# Editing a minibinder against a lipoyl-binding domain

The target is a bacterial lipoyl-binding domain-containing protein.

Target sequence: MQREVIIPRLGSSDESDEVRILRWLKEPGAQVTKGDGLLEVETDKVNVEIEAPDDGRLMEIKAQAGDTVKFSAVVAIIEKGG

Starting minibinder sequence: SSGLSPGERERRERERQRELAKYAELFEIVMDFRADGAPRAKAEALLNIFKKLAKISDKDDEYFWFYTRSGIKLMKSVLADIREKEAQ

Predicted starting complex, target first:
């Protein structure tokens, strides 16, 4: 069973729906609990921490630090039960 | 059929997206307050709004949960900075 880690919309502008990943706070394979910080993203105002949406194991990192991604992008997979 | 029709599912999703846009707009104000500071009364009012939203929001929806939880955390940090400056 898998849960997607997504980037929520962090601004109201319709110019660019992109954020930059500053760093990952967990390594691939790490066990996480809902609410644990997973990654930090950069906005033009402040940095925002994205938290685990569910308990599980952080399996697939789909975007790396330094990458720019669109909001609603899936940036990782959490494997539940595993 | 016993399930929701495609039109009913689409209508519910449109309503959900409208609600999320309102939370995102409020969260943008939180980010402005974090970046630029805010008068104490406005910061307290916005924190109380997010606390009320957290009580009525669907906590199983990760978007609503994120906005309310992160909004409260950031607004508490804004108020902590205000209190620190007032103590100077």
């Amino acid at each position: 069973m898998q849960r997607e880690v997504i980037i929520p919309r962090l601004g109201s502008s319709d110019e660019s729906d992109e954020v930059r990943i500053l760093r990952w706070l967990k390594e691939p394979g790490a066990q996480v609990t809902k609410g644990d910080g997973l990654l930090e993203v950069e906005t033009d105002k402040v940095n925002v921490e994205i938290e685990a949406p569910d308990d599980g194991r952080l399996m697939e990192i789909k975007a790396q630090a330094g990458d720019t991604v669109k909001f609603s992008a899936v940036v990782a997979i959490i494997e539940k039960g595993g | 059929s016993s399930g929701l029709s495609p039109g009913e599912r689409e209508r519910r999703e449109r309503e959900r997206q409208r609600e999320l846009a309102k939370y995102a707009e409020l969260f943008e104000i939180v980010m402005d307050f974090r970046a630029d500071g805010a008068p104490r009364a406005k910061a307290e009012a916005l924190l109380n709004i997010f606390k009320k939203l957290a009580k009525i929001s669907d906590k199983d929806d990760e978007y609503f949960w994120f906005y309310t939880r992160s909004g409260i955390k950031l607004m508490k940090s804004v108020l902590a900075d205000i209190r620190e400056k007032e103590a100077q």

Every structure described here, and every gain, loss or lack of change, is computed rather than measured.

## Trial 1: Positions 28 and 63

Changing the binder from E to S at position 28 and Y to E at position 63 is predicted to diminish binding sharply. In the starting design, E28 forms a salt bridge with target K45 and a hydrogen bond to the backbone of target S12, while Y63 rests against target I6 and P8.

The variant cannot be placed reliably on the target. A short, uncharged serine cannot keep the salt bridge, which may contribute, but the trial does not separate the two edits.

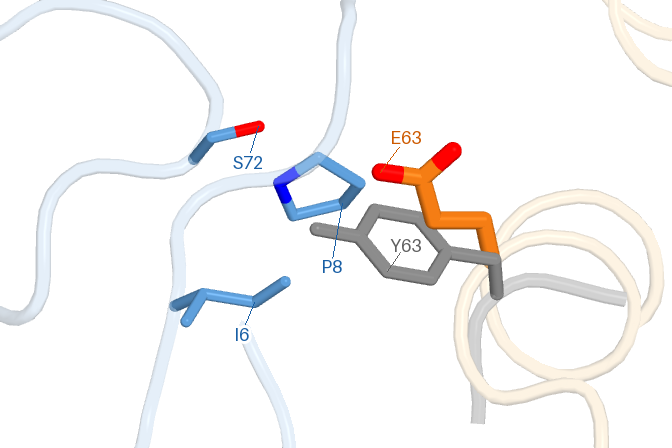
Y to E at binder position 63 near target I6, P8 and S72, with the old side chain gray, the new one orange and target residues blue. In every panel, a dashed line is a polar contact in that particular model; the text follows the consensus of the predictions, so the two can differ.

## Trial 2: Positions 31 and 32

With M to E at position 31 and D to Y at position 32, the design is far less likely to bind, by the model. Binder M31 lies against target L10, K45 and V46, and binder D32 pairs with the charge of that same lysine.

No dependable binding arrangement emerges. Plausibly, the pair puts a charge among greasy side chains while removing one that had a partner. The starting design stays in place.

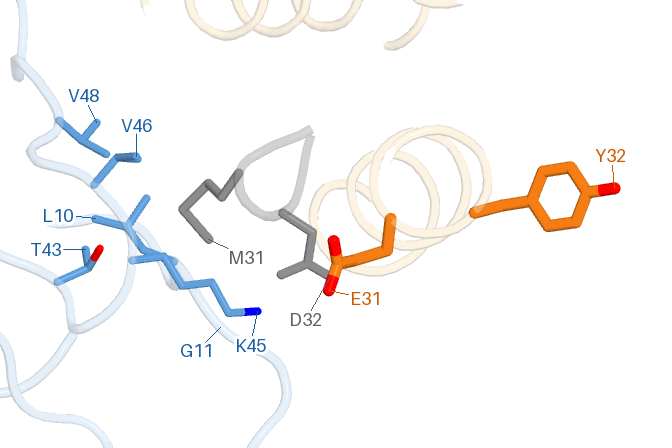
M to E at position 31 and D to Y at position 32, overlaid on the earlier design's pose near target L10, K45 and V46.

## Trial 3: Position 62

The modelled interface improves with E to Y at position 62. The glutamate forms a salt bridge with target R3, which the tyrosine gives up to lie against target P53. Aromatic rings sit well on proline, and exposed salt bridges often contribute little because water competes for both charges, so the trade probably favors the ring. This becomes the best design so far.

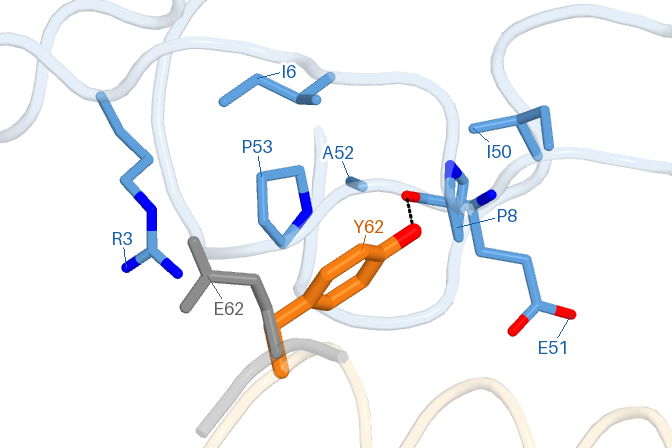
E to Y at position 62, with target R3, P8, E51 and P53.

## Trial 4: Position 62

An edit from Y to N at position 62 is predicted to be harmful. Asparagine still reaches target P53, but it offers a small polar amide in place of a broad ring. The size and character of the touching surface seem to matter more than contact alone. Binder Y62 is retained.

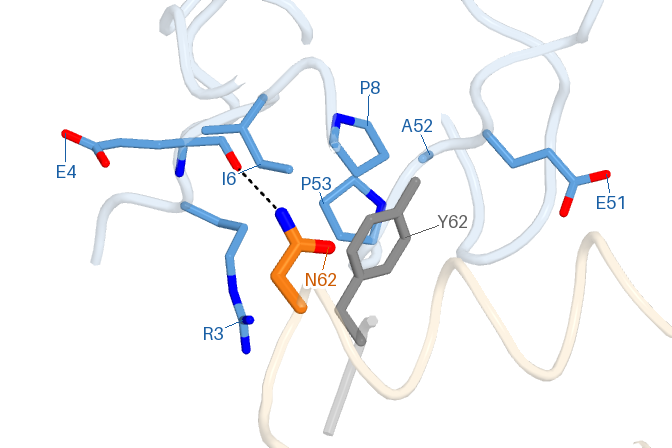
Y to N at position 62, with target I6, P8, E51 and P53.

## Trial 5: Positions 62 and 66

When Y to F at position 62 accompanies F to W at position 66, the modelled interface deteriorates. Binder F62 keeps target P53 and adds target K34, E51 and A52. Binder W66 stays against target P8 and L10, exchanges target I50 for E51, and hydrogen bonds to the backbone of target E49. Nearby, binder W65 loses target K34.

New contacts therefore need not mean a better design. The bulkier tryptophan may fit the hydrophobic patch poorly, or the tyrosine hydroxyl may be missed. Neither edit is kept.

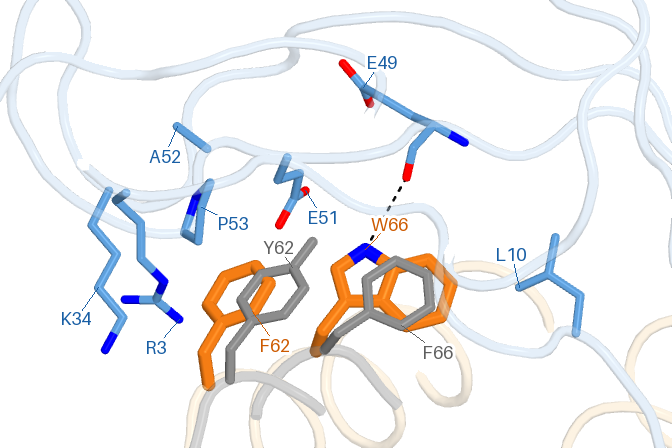
F to W at position 66 and Y to F at position 62, with target L10, K34, E49, E51 and P53.

## Trial 6: Positions 66 and 69

Together, F to V at position 66 and R to K at position 69 are predicted to be very harmful. In the best design so far, F66 covers target P8, L10 and I50, and R69 lies along target E51 in a salt bridge.

The variant's placement is too uncertain to read contacts from. Valine is probably too small to span the patch, and lysine keeps the charge but lacks arginine's flat, hydrogen-bonding head. Either could be responsible, and both are dropped.

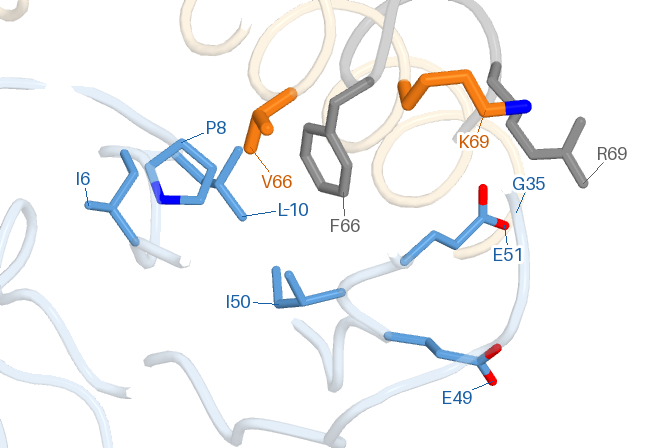
F to V at position 66 and R to K at position 69, with target P8, L10, I50 and E51.

## Trial 7: Position 28

The edit E to D at position 28 is predicted to diminish binding greatly. In the best design so far, E28 touches target G11 and S12, hydrogen bonds to that serine's backbone and side chain, and forms a salt bridge with target K45. Aspartate retains only the glycine contact, and binder M31 also loses target L10.

The charge is unchanged, so in this setting a side chain one carbon shorter apparently misses its polar partners. The edit is set aside.

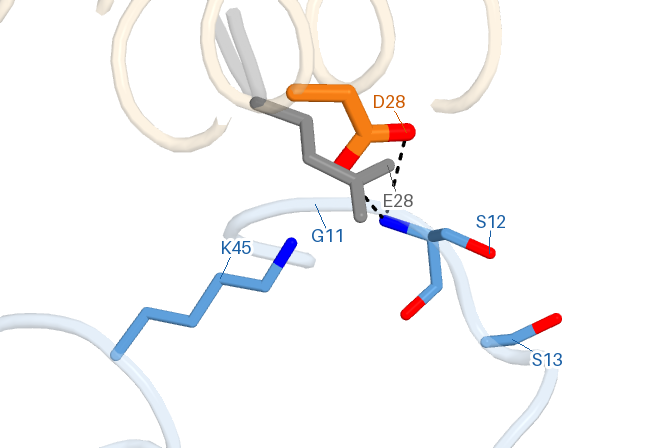
E to D at position 28, with target G11, S12, S13 and K45.

## Trial 8: Positions 28 and 35

Combining E to D at position 28 with A to K at position 35 makes the design less likely to bind, by the model. Here D28 preserves the contacts with target G11 and S12, hydrogen bonds included, but lacks the salt bridge to target K45. Binder A35 rests against that lysine, whereas K35 only grazes it and target V46.

Elsewhere, binder A24 meets target G11, and binder Y67 shifts from target P8 to L10. The retained hydrogen bonds may explain why the loss is smaller than with D28 alone. The best design so far is unchanged.

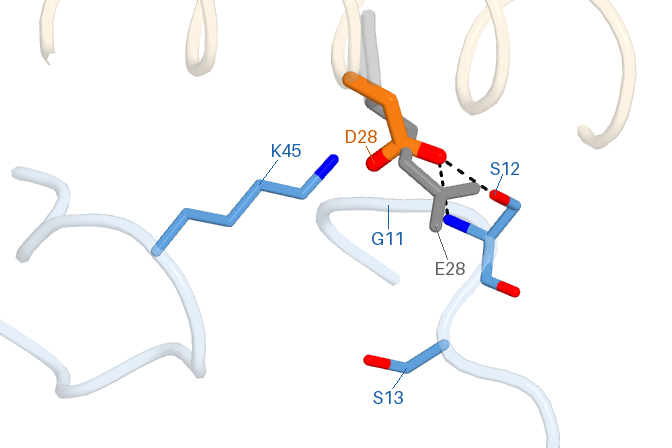
E to D at position 28, shown beside target G11, S12, S13 and K45.

## Trial 9: Positions 28 and 69

After E to N at position 28 and R to E at position 69, the modelled interface deteriorates severely. There is no trustworthy placement for this variant, but the old contacts suggest why. Neutral asparagine cannot form a salt bridge with target K45, and a glutamate at binder position 69 would face the like charge of target E51. Their separate costs are unknown, and the pair is discarded.

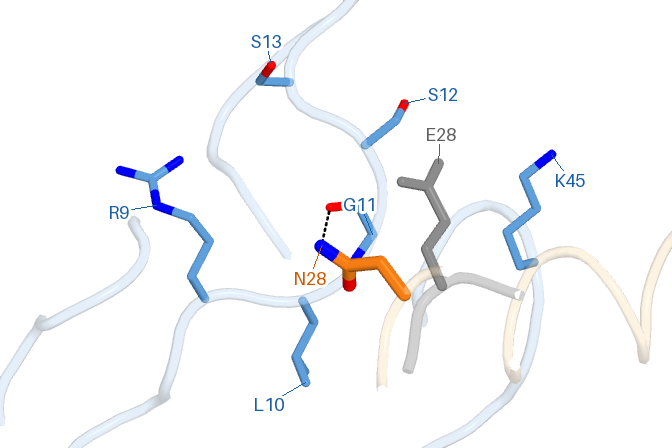
E to N at position 28, with target L10, G11, S12 and K45.

## Trial 10: Position 63

On its own, Y to E at position 63 is predicted to be harmless, with no clear benefit. Glutamate touches target I6 and P8 as tyrosine does, presumably through the carbon portion of its side chain, so a ring seems unnecessary here. Binder Y62 gains target P8 while binder R34 loses target V46, changes that may offset each other. This variant does not replace the best design so far.

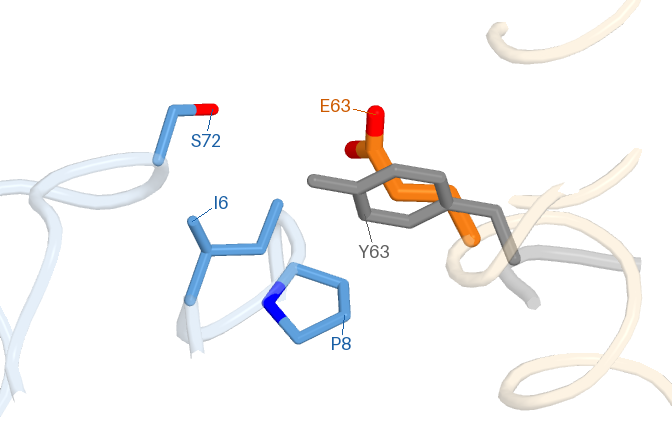
Y to E at position 63, with target I6, P8 and S72.

## Trial 11: Positions 28 and 63

Made together, E to D at position 28 and Y to E at position 63 are predicted to boost binding. Binder D28 gives up target S12 but touches target G11 and, this time, holds the salt bridge with target K45. Binder E63 keeps target I6 and P8, and binder Y62 again gains target P8.

Separately, one edit is predicted to be very harmful and the other neutral, so their effects do not simply add. Perhaps E63 lets the binder settle where the shorter aspartate can reach the lysine. Both edits join Y62 in the best design so far.

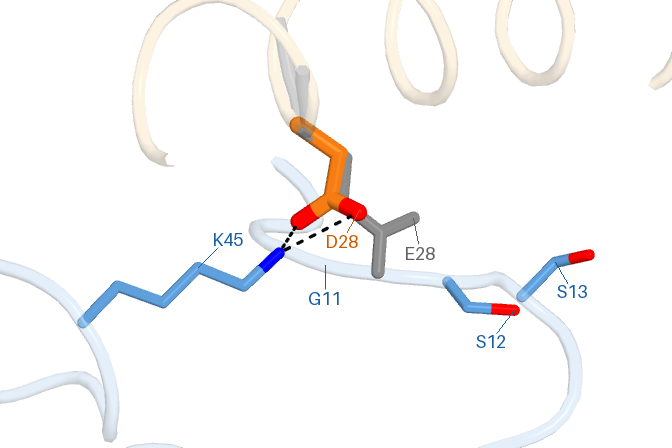
E to D at position 28, viewed with target G11, S12, S13 and K45.

## Trial 12: Positions 32 and 35

The design becomes much less likely to bind, by the model, with D to E at position 32 and A to D at position 35. Binder D32 forms a salt bridge with target K45, but the longer E32 finds no lasting partner. Binder D35 touches the lysine as alanine does, while binder D28 loses its salt bridge too.

Despite the extra negative charge, the lysine ends up without its ionic partners, which suggests that placement matters more than total charge. Neither edit is carried forward.

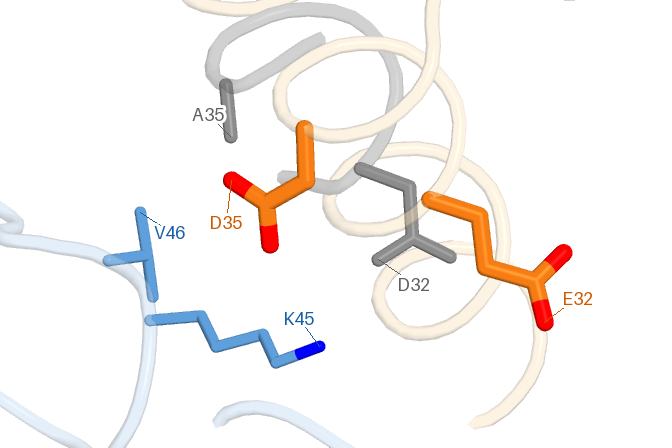
A to D at position 35 and D to E at position 32, with target K45 and V46.

## Trial 13: Position 28

Going from D to Y at position 28 is predicted to diminish binding. The tyrosine spreads across target G11, S12, E15 and K45 and hydrogen bonds to the glutamate. However, it cannot form the salt bridge with target K45, and binder A35 loses touch with that residue. The wider contact apparently fails to repay the lost charge pair, so D28 stays.

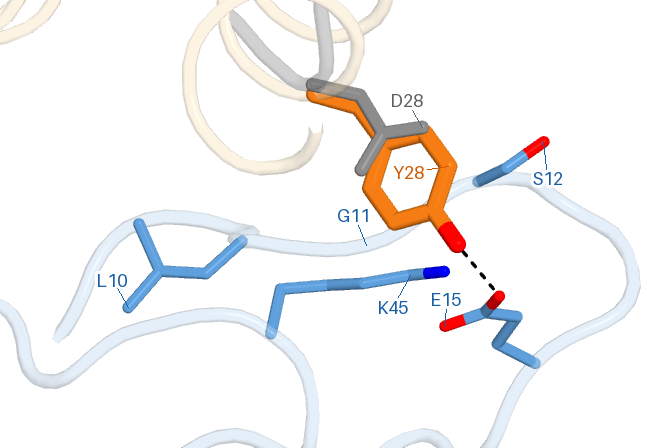
D to Y at position 28, with target G11, S12, E15 and K45.

## Trial 14: Positions 33 and 35

The pairing of F to Y at position 33 and A to K at position 35 is predicted to be helpful. Neither ring at binder position 33 makes sustained contact with the target, and binder K35 touches target K45 just as alanine does.

The contacts do not explain the gain, and neither edit can be credited alone. An effect on the binder's own helix or surface is possible. Both are carried into the best design so far.

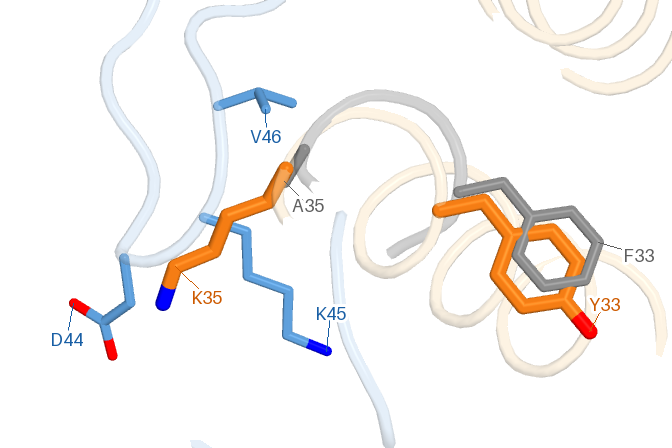
A to K at position 35 and F to Y at position 33, with target D44, K45 and V46.

## Trial 15: Position 34

With R to K at position 34 of the binder, predicted binding is essentially unchanged. Both side chains lean on target V46, and binder F27 picks up target V48. A valine offers no charge to pair with, so the hydrocarbon stretch common to arginine and lysine probably does the work. Binder R34 remains.

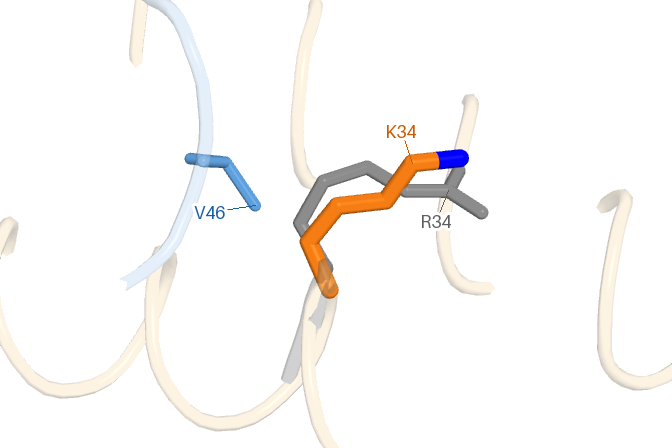
R to K at binder position 34, with target V46.

## Trial 16: Positions 24 and 31

Following A to G at position 24 and M to V at position 31, the modelled interface deteriorates markedly. Binder position 24 only brushes the target with either residue. Binder V31 keeps target K45 and V46 but loses methionine's contact with target L10, and binder D28 and D32 both lose their salt bridges to target K45.

New contacts from binder F27, D28 and Y67 around target G11 and S12 do not compensate. Valine's short reach may be the cause, although both new residues also favor helices less than those they replace. The pair is rejected.

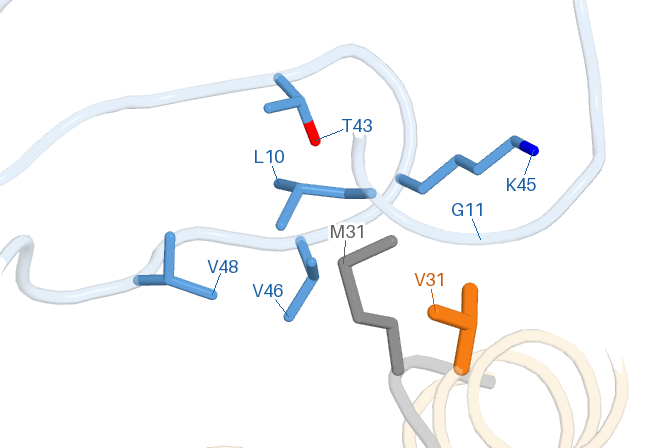
M to V at position 31, with target L10, K45, V46 and V48.

## The resulting design

The overall best is the design from trial 14, which is far more likely to bind than the start, by the model. It carries E to D at position 28, F to Y at position 33, A to K at position 35, E to Y at position 62 and Y to E at position 63.

Final sequence: SSGLSPGERERRERERQRELAKYAELFDIVMDYRKDGAPRAKAEALLNIFKKLAKISDKDDYEFWFYTRSGIKLMKSVLADIREKEAQ

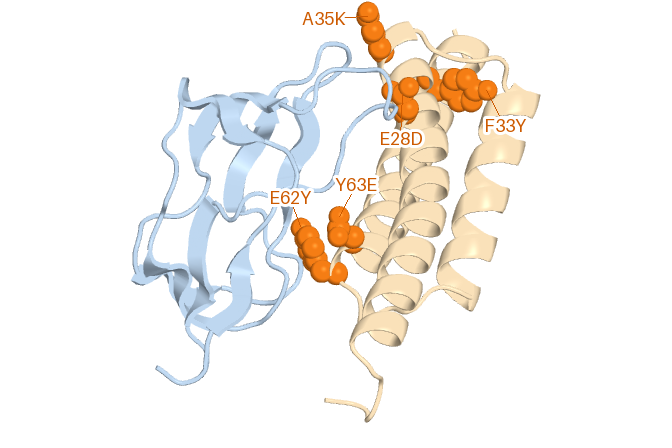
The final complex, with the target pale blue, the binder pale orange and side chains that differ from the start as orange spheres.

## What this target wants from a binder

The predictions favor a hydrophobic center flanked by well-placed charges. On the binder's first helix, F27 and a long, flexible M31 meet target L10, while aspartates at positions 28 and 32 pair with target K45. Aspartate at 28 is favored only alongside binder E63; with Y63, glutamate does better. Binder position 34 accepts arginine or lysine against target V46, and binder Y33 and K35 are supported only as a pair.

On the third helix, the predictions favor tyrosine at position 62, which in the final complex touches target I6, P8 and P53 and hydrogen bonds to the backbone of target E51. Binder F66 covers target P8, L10, V48 and I50, and the positive binder residues R69 and K73 pair with target E51. Binder W65 lies against target K34 and G35, and binder Y67 against target P8, though these two rings and K73 are never varied.

The predictions argue against losing the salt bridges to target K45 or shrinking position 62 to a small polar residue. Paired edits also caution against shortening or charging position 31, resizing position 66 and replacing R69. Even an edit that preserves charge or adds contacts should be judged together with the rest of the interface.